A nanobody against a DUF4296 domain-containing protein from Fulvivirga

The starting design is a 112-residue nanobody (VHH) that sits against a largely helical surface of the target, a DUF4296 domain-containing protein from Fulvivirga. All structures and effects on binding described here are computed, not measured. Numbering is sequential along each chain.

Target sequence: MKIFKIFLLSWILVGCSKGNEVPEDIVAKDKLVPLMLDIYLAEVKLSNLKIVRDTAVSIFETYEGYLFEKHNIDREQYMKSMTYYYDHTEELELIYEALLDTLTVRETKLKAIEDAKMAKRDSLKKRK

Starting design: EVQLVESGGGLVQAGGSLRLSCVASGITSSGDLMAWYRQPPGNERDWVATILLGATYYADSVKGRFTVSRDNAKNTLYLQMNSLEPEDTATYYCWDFLGDIWGQGTLVTVSS

A model of the two together, with the target as the first chain:
């Protein structure tokens, strides 16, 4: 009974707390995650291009600059935010969970699109 | 959905020139990262050139001879190939970074 009431009070207190807010100069997780994902996917794709390392780094740096502009996130503020989240393991865990969830959804959609394309190509080949 | 169609390939003598085109449908020029690859007969696909937001990058084997460019109004990627050598014989493919898709290719044959 008392343990259950303590658990309920903990829920109420958390609801009233601003402890989940990040410092003013730190990028919020929901804005940061889309940028992190685009950077990660760019790195993976570029690593598969069989390009000389110095050239691949130059291409990546230019594209990364475009991504910061696209997401309206300052590079210096991004680096500061990453340092902050690495020092706050619970928040970092939420970021990586959100990244994994988003990647899973995109993978499922891409697979469905590719399966539909293959089915359409197979139908066209039957006529030949 | 993005589709890529290469054209401009053909038979050319060594020292000659060709201009390849890659017409993209469904791209609004967002991203602006596209590339040319080539697959010599019986070999794997090799990187040739990349364009990103107006910046251009080339494999050492084609540097100074090939020029990649883009006409955003036409959604068309170009590869100008000068001083062609028999070793440039390959099927040339256009690649779009955002769509992660390839065209069907255009064959270039350089005779000695």
């Amino acid at each position: 009974m008392k343990i259950f009431k303590i658990f309920l009070l903990s829920w109420i207190l958390v609801g009233c707390s601003k402890g989940n807010e990040v410092p003013e100069d730190i990028v919020a997780k929901d804005k940061l995650v889309p940028l992190m994902l685009d950077i990660y996917l760019a790195e993976v794709k570029l690593s598969n291009l069989k390009i000389v390392r110095d050239t691949a780094v130059s291409i990546f740096e230019t594209y990364e600059g475009y991504l910061f502009e696209k997401h309206n996130i300052d590079r210096e503020q991004y680096m500061k935010s990453m340092t902050y989240y690495y020092d706050h393991t619970e928040e970092l865990e939420l970021i990586y969970e959100a990244l994994l969830d988003t990647l899973t959804v995109r993978e499922t959609k891409l697979k469905a699109i590719e399966d539909a394309k293959m089915a359409k190509r197979d139908s066209l080949k039957k006529r030949k | 959905e993005v589709q890529l169609v290469e054209s401009g390939g053909g038979l050319v003598q060594a020292g000659g020139s060709l201009r390849l085109s890659c017409v993209a449908s469904g791209i609004t020029s967002s991203g602006d990262l596209m590339a040319w690859y080539r697959q010599p007969p019986g070999n794997e696909r090799d990187w040739v050139a990349t364009i990103l937001l107006g910046a251009t990058y080339y494999a050492d084997s084609v540097k100074g001879r090939f020029t990649v460019s883009r006409d955003n109004a036409k959604n068309t990627l170009y590869l100008q190939m000068n001083s062609l050598e028999p070793e440039d014989t390959a099927t040339y493919y256009c690649w779009d970074f955002l769509g992660d898709i390839w065209g069907q290719g255009t064959l270039v044959t350089v005779s000695s």

In the binder's CDR3, F97 lies against target A42, K45, L46 and Y63, while W95 covers target L49. L33 of CDR1 also meets target Y63. CDR2 spreads T50, L52, L53 and Y57 along the target helix from T55 to Y66. The framework contributes too: binder Y37, R45, D46 and W47 engage the target's L49 to I51 loop, and binder E1 pairs with target K117. This design is the first running best, and all mutated positions below are the binder's.

Design 1. Changing S to G at position 30, L to A at position 52 and F to R at position 97 is computed to be strongly unfavorable. No reliable pose emerges. A likely cost is putting a charged chain where F97 rests on target A42, L46 and Y63, next to the positive K45, although shrinking L52 also removes packing surface.

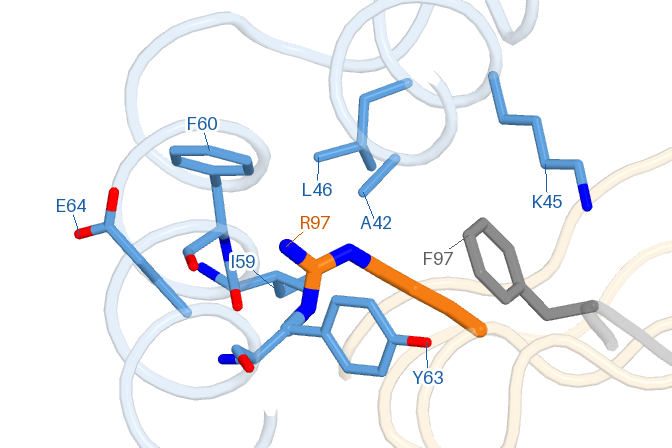
F to R at position 97 with target A42, K45, L46 and Y63, showing the old side chain in gray, the new in orange and target residues in blue. Each close-up shows one of several predicted models, with close polar atoms joined by dashes; the description keeps to bonds found in a majority of the models.

Design 2. L to V at position 52 and F to Y at position 97 are computed to be favorable, and both enter the running best. Y97 keeps most of the ring's packing and its backbone hydrogen bond to target K45, and adds a hydrogen bond to the backbone of target A42, presumably through its hydroxyl. V52 gives up target I59 but holds T62 and Y63. Binder L33 now reaches target L46.

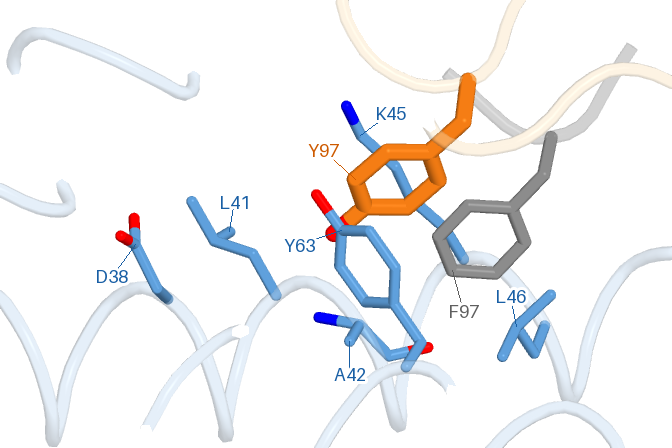
F to Y at position 97, with target D38, L41, A42, K45, L46 and Y63.

Design 3. The combination of V to N at position 52 and I to Q at position 101 is computed to be unfavorable. N52 trades packing on target T62 and Y63 for a hydrogen bond to the backbone of target I59. Position 101 has no stable contact before or after, which suggests that the amide is a poor substitute for nonpolar contact at position 52.

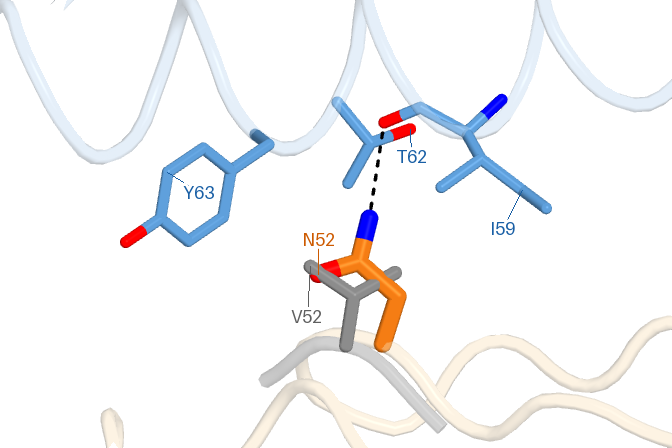
V to N at position 52, with target I59, T62 and Y63.

Design 4. With Y to P at position 57 and L to F at position 98, the computed effect is highly unfavorable, and the binder cannot be placed with confidence. In the running best, Y57 lies along target T55, S58 and I59 and hydrogen-bonds to T62, whereas L98 only grazes target K45. Proline has neither the reach nor the hydroxyl of tyrosine, making it the likelier cause.

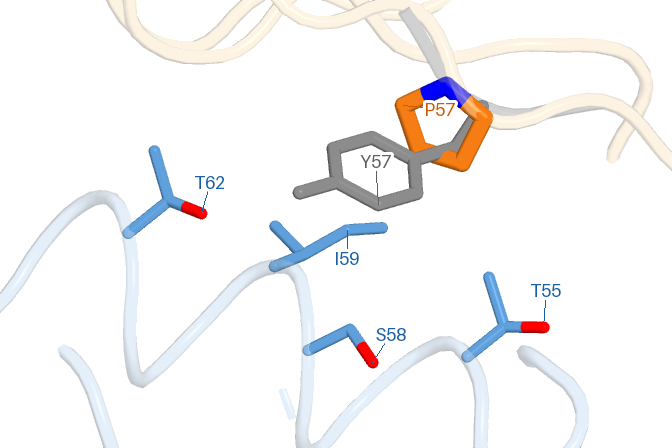
Y to P at position 57, laid onto the earlier design's pose, with target T55, S58, I59 and T62.

Design 5. Three mutations, D to M at position 32, Y to V at position 57 and Y to V at position 97, are computed to be very unfavorable. The pose becomes uncertain. Valine probably cannot span the surface that either tyrosine covers, and methionine is ill suited to replace the hydrogen bond from D32 to target Y66.

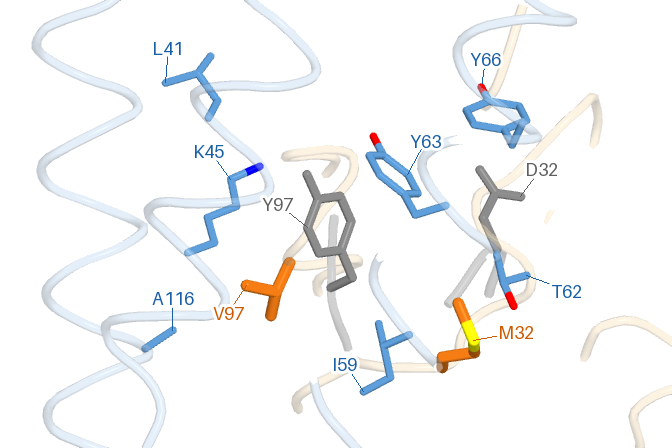
Y to V at position 97 and D to M at position 32, with target L41, K45, Y63 and Y66.

Design 6. Pairing T to N at position 50 with V to H at position 52 is computed to be sharply unfavorable. Again there is no dependable pose. The original side chains are compact and branched, resting on target I59 and on T62 and Y63, respectively. Larger, more polar replacements may fit this helix face badly.

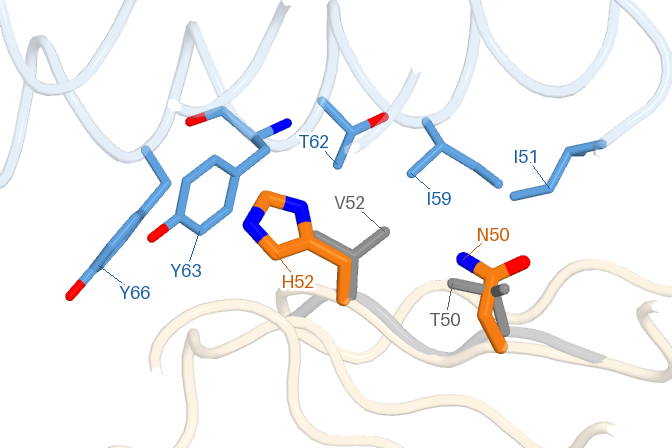
V to H at position 52 and T to N at position 50, laid onto the earlier design's pose, with target I59, T62 and Y63.

Design 7. S to D at position 29, together with L to A at position 53, is computed to be favorable and gives a new running best. Where serine has no lasting contact, D29 hydrogen-bonds to target Y66 and forms a salt bridge with target K70. Binder D100 also gains a salt bridge, to target K45. These polar gains plausibly outweigh the packing on target Y66 that binder positions 53 and 32 surrender.

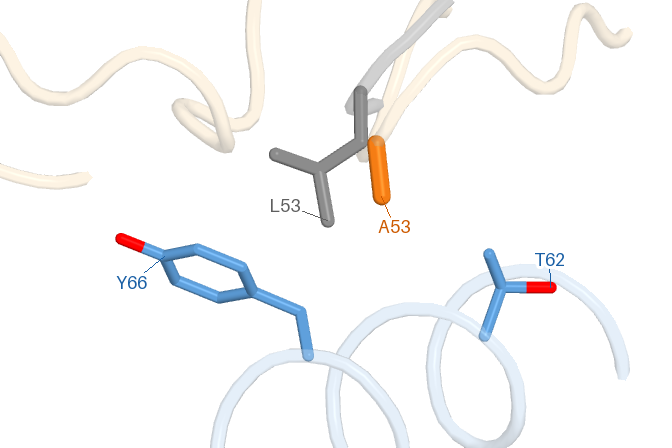
L to A at position 53, with target T62 and Y66.

Design 8. The mutations G to R at position 31, D to G at position 32 and L to I at position 33 are computed to be favorable, and all join the running best. Glycine at 31 only brushes the target, but R31 lies against target Y66 and pairs with E69. CDR1 thus offers opposite charges to the target's adjacent E69 and K70, a likely source of the gain. G32 removes an acid that has no steady partner, and I33 retains target L46 and Y63 while releasing I59.

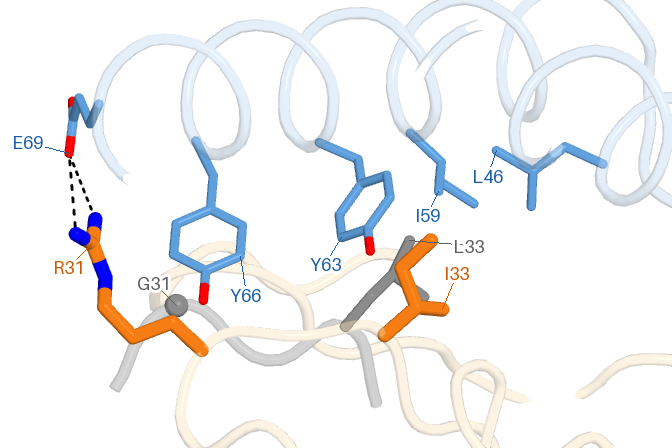
L to I at position 33 and G to R at position 31, with target L46, I59, Y63, Y66 and E69.

Design 9. Introducing R to Y at position 31, I to F at position 33 and Y to W at position 97 is computed to be markedly unfavorable. F33 and W97 touch more of the target, and W97 hydrogen-bonds to target Y63. However, the hydrogen bond to target A42 disappears, as do the salt bridges to target E69, K70 and K45. Extra aromatic surface apparently does not make up for them.

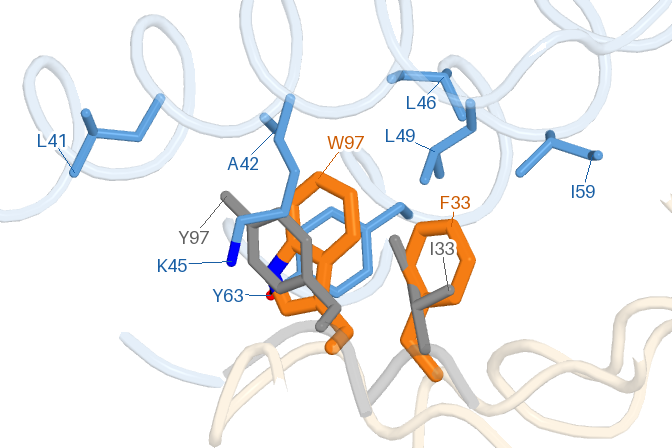
Y to W at position 97 and I to F at position 33, with target L41, A42, K45, L46, I59 and Y63.

Design 10. For R to K at position 31 with V to N at position 52, the computed result is strongly unfavorable. K31 stays on target Y66 but misses E69, and binder D100 loses target K45. N52 keeps its packing this time and hydrogen-bonds to the target backbone at I59. Positive charge alone seems insufficient at position 31, where arginine's longer reach may matter.

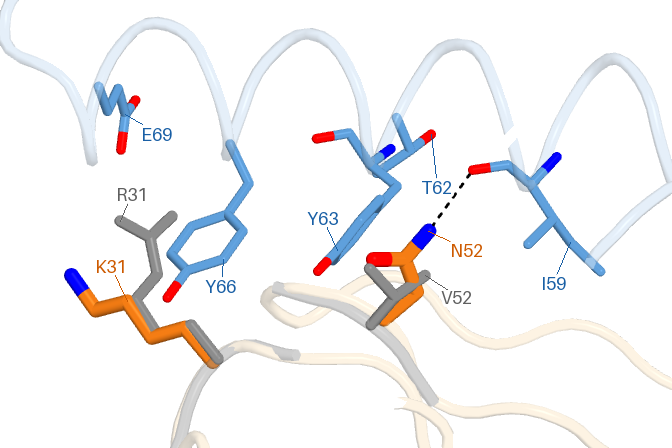
V to N at position 52 and R to K at position 31, with target I59, T62, Y63, Y66 and E69.

Design 11. Changing D to N at position 29 and R to Y at position 31 is computed to be very unfavorable. N29 has no stable contact, and Y31 keeps only the packing on target Y66. Neither neutral side chain can form a salt bridge, which supports the inference that pairing with target E69 and K70 matters.

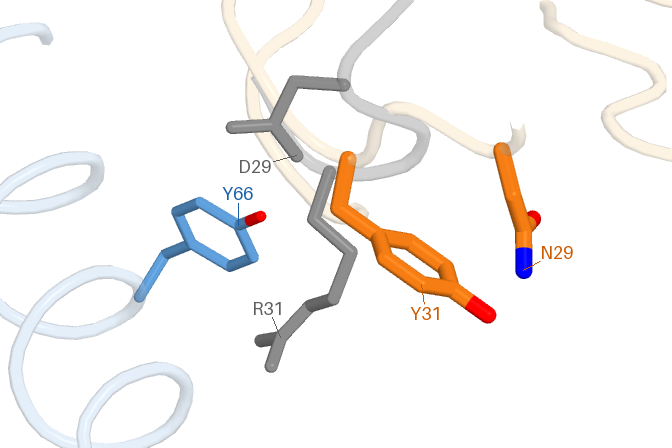
D to N at position 29 and R to Y at position 31, with target Y66 and the old binder laid onto the new pose.

Design 12. D to E at position 29, T to N at position 50 and I to L at position 101 are computed to be unfavorable. E29 preserves the salt bridge to target K70 but moves its hydrogen bond from target Y66 to Y63. N50 still meets target I59, and L101 loses a faint touch on target K117. Elsewhere, binder Y37 loses its hydrogen bond to target L49 and binder D100 its bridge to target K45. The contacts single out no one mutation.

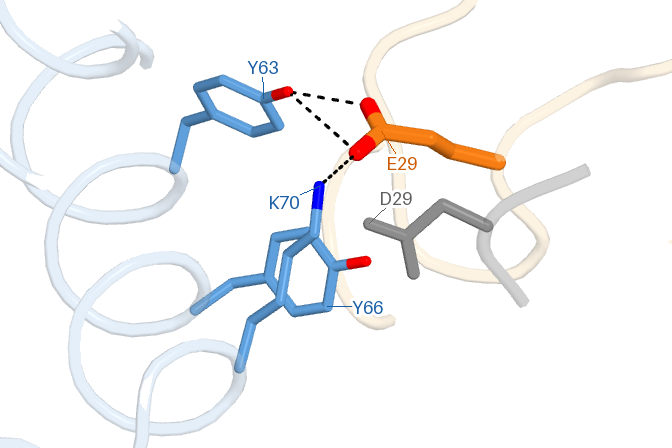
D to E at position 29, with target Y63, Y66 and K70.

Design 13. The set of D to F at position 29, I to V at position 33 and W to I at position 95 is computed to be highly unfavorable. F29 holds nothing steadily, V33 no longer reaches target L46, and I95 loses the tryptophan's contacts with target K45 and L49. The binder shifts, breaking its salt bridges to target E69 and K50. Smaller side chains at 33 and 95 may leave the center of the interface underfilled.

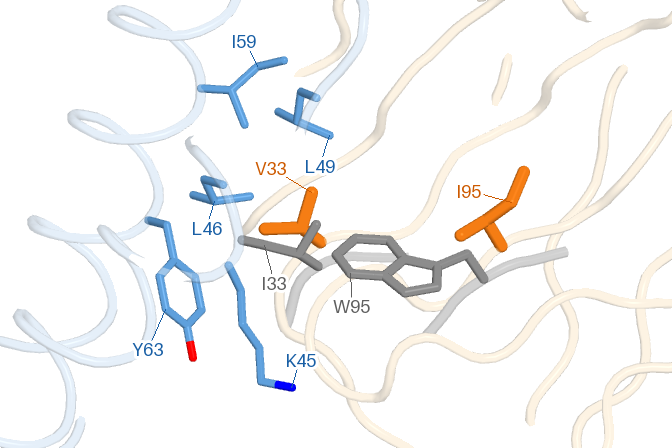
I to V at position 33 and W to I at position 95, with target K45, L46, L49 and Y63.

Design 14. With Y to W at position 97 and D to Q at position 100, the computed effect is unfavorable. W97 adds contact with target L46 but lacks the hydrogen bond to target A42. Q100 rests on target K45 without a charge to pair with it, and binder D29 loses target K70. As in design 9, packing seems a poor exchange for these polar contacts.

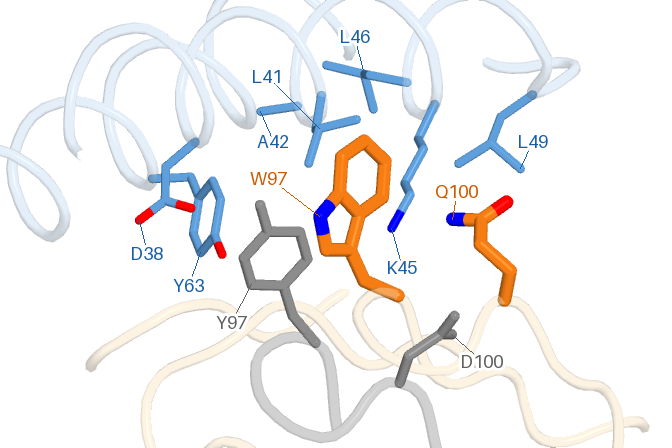
Y to W at position 97 and D to Q at position 100, with target A42, K45, L46 and Y63.

Design 15. G to Y at position 32 plus I to H at position 101 is computed to be sharply unfavorable. Y32 settles against target Y66, while binder D29 loses its hold on both Y66 and K70. H101 makes no lasting contact. The ring at position 32 may displace the more useful aspartate.

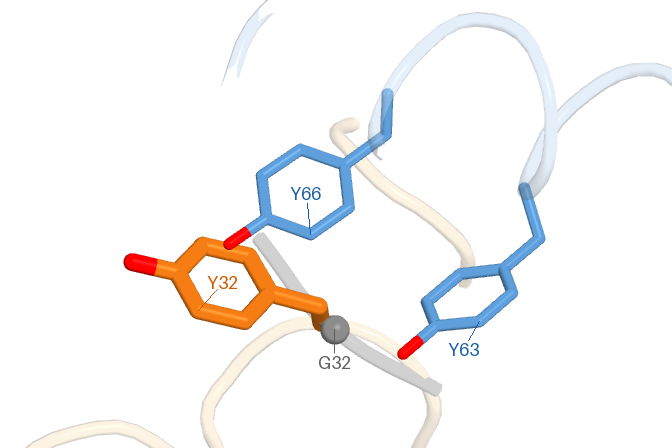
G to Y at position 32, with target Y63 and Y66.

Design 16. Combining G to H at position 32, I to F at position 33 and D to L at position 100 is computed to be strongly unfavorable. H32 lies on target Y66, and binder D29 again loses Y66 and K70, consistent with crowding by a ring at 32. F33 adds target I59, while L100 exchanges the salt bridge to target K45 for nonpolar contact with target L110.

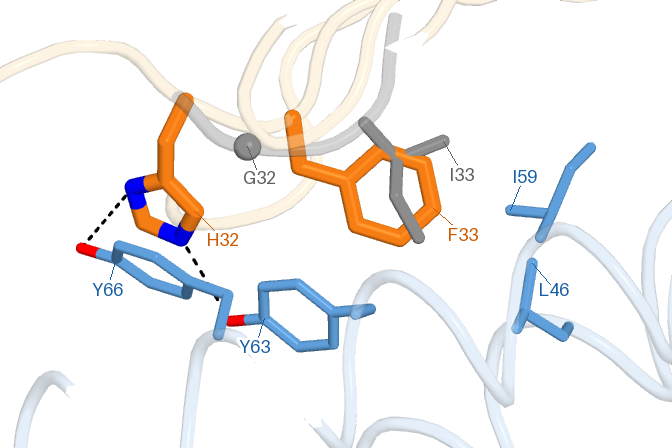
I to F at position 33 and G to H at position 32, with target L46, I59, Y63 and Y66.

Design 17. R to K at position 31, I to F at position 33 and T to K at position 50 are computed to be very unfavorable. No trustworthy pose is available to show why. The first two mutations leave a defined pose in other combinations, which casts some suspicion on a long, charged lysine where binder T50 meets the nonpolar target I59.

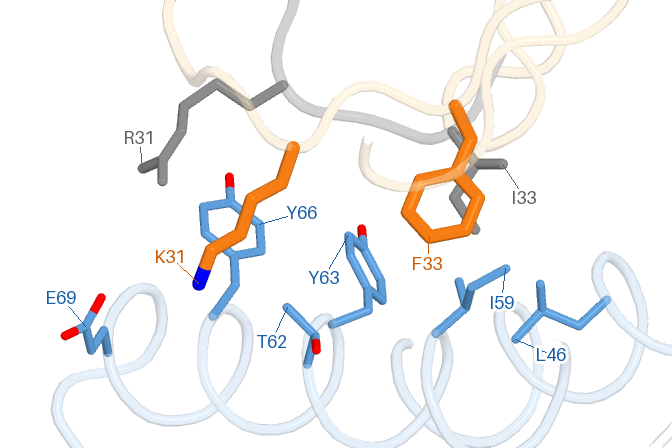
I to F at position 33 and R to K at position 31, with target L46, I59, Y63, Y66 and E69.

The best overall is design 8, which also carries the mutations of designs 2 and 7. Its predicted binding is far more favorable than that of the start, and its interface is modelled with confidence.

Final design: EVQLVESGGGLVQAGGSLRLSCVASGITDSRGIMAWYRQPPGNERDWVATIVAGATYYADSVKGRFTVSRDNAKNTLYLQMNSLEPEDTATYYCWDYLGDIWGQGTLVTVSS

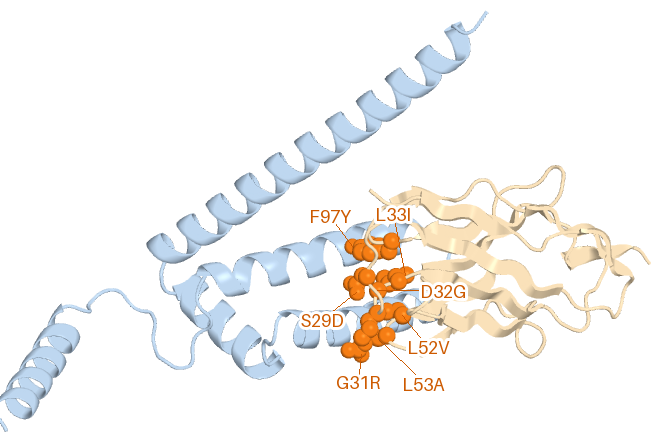
The final complex, with the target in pale blue, the binder in pale orange and the side chains that differ from the start as orange spheres.

Because every design changes several positions, the preferences at each are inferences. At the center, the predictions favor tyrosine at binder position 97, packing on target A42, K45 and Y63 and hydrogen-bonding to the A42 backbone. They favor W95 over target K45 and L49, and a medium aliphatic residue such as I33 against target L46 and Y63. Along the target helix from T55 to Y63, they favor the compact T50 and V52 beside the broad Y57. The binder's unmutated Y37, E44, R45 and W47 hold the target's L49 to I51 loop.

Around this core, the predictions favor matched charges: binder D29 for target K70, R31 for target E69 and D100 for target K45. They disfavor neutralizing those side chains, substituting lysine at 31, placing rings at 32 or 33, using larger polar residues at 50 or polar ones at 52, and replacing either tyrosine at 57 or 97. Added packing is not predicted to pay when it costs the salt bridges.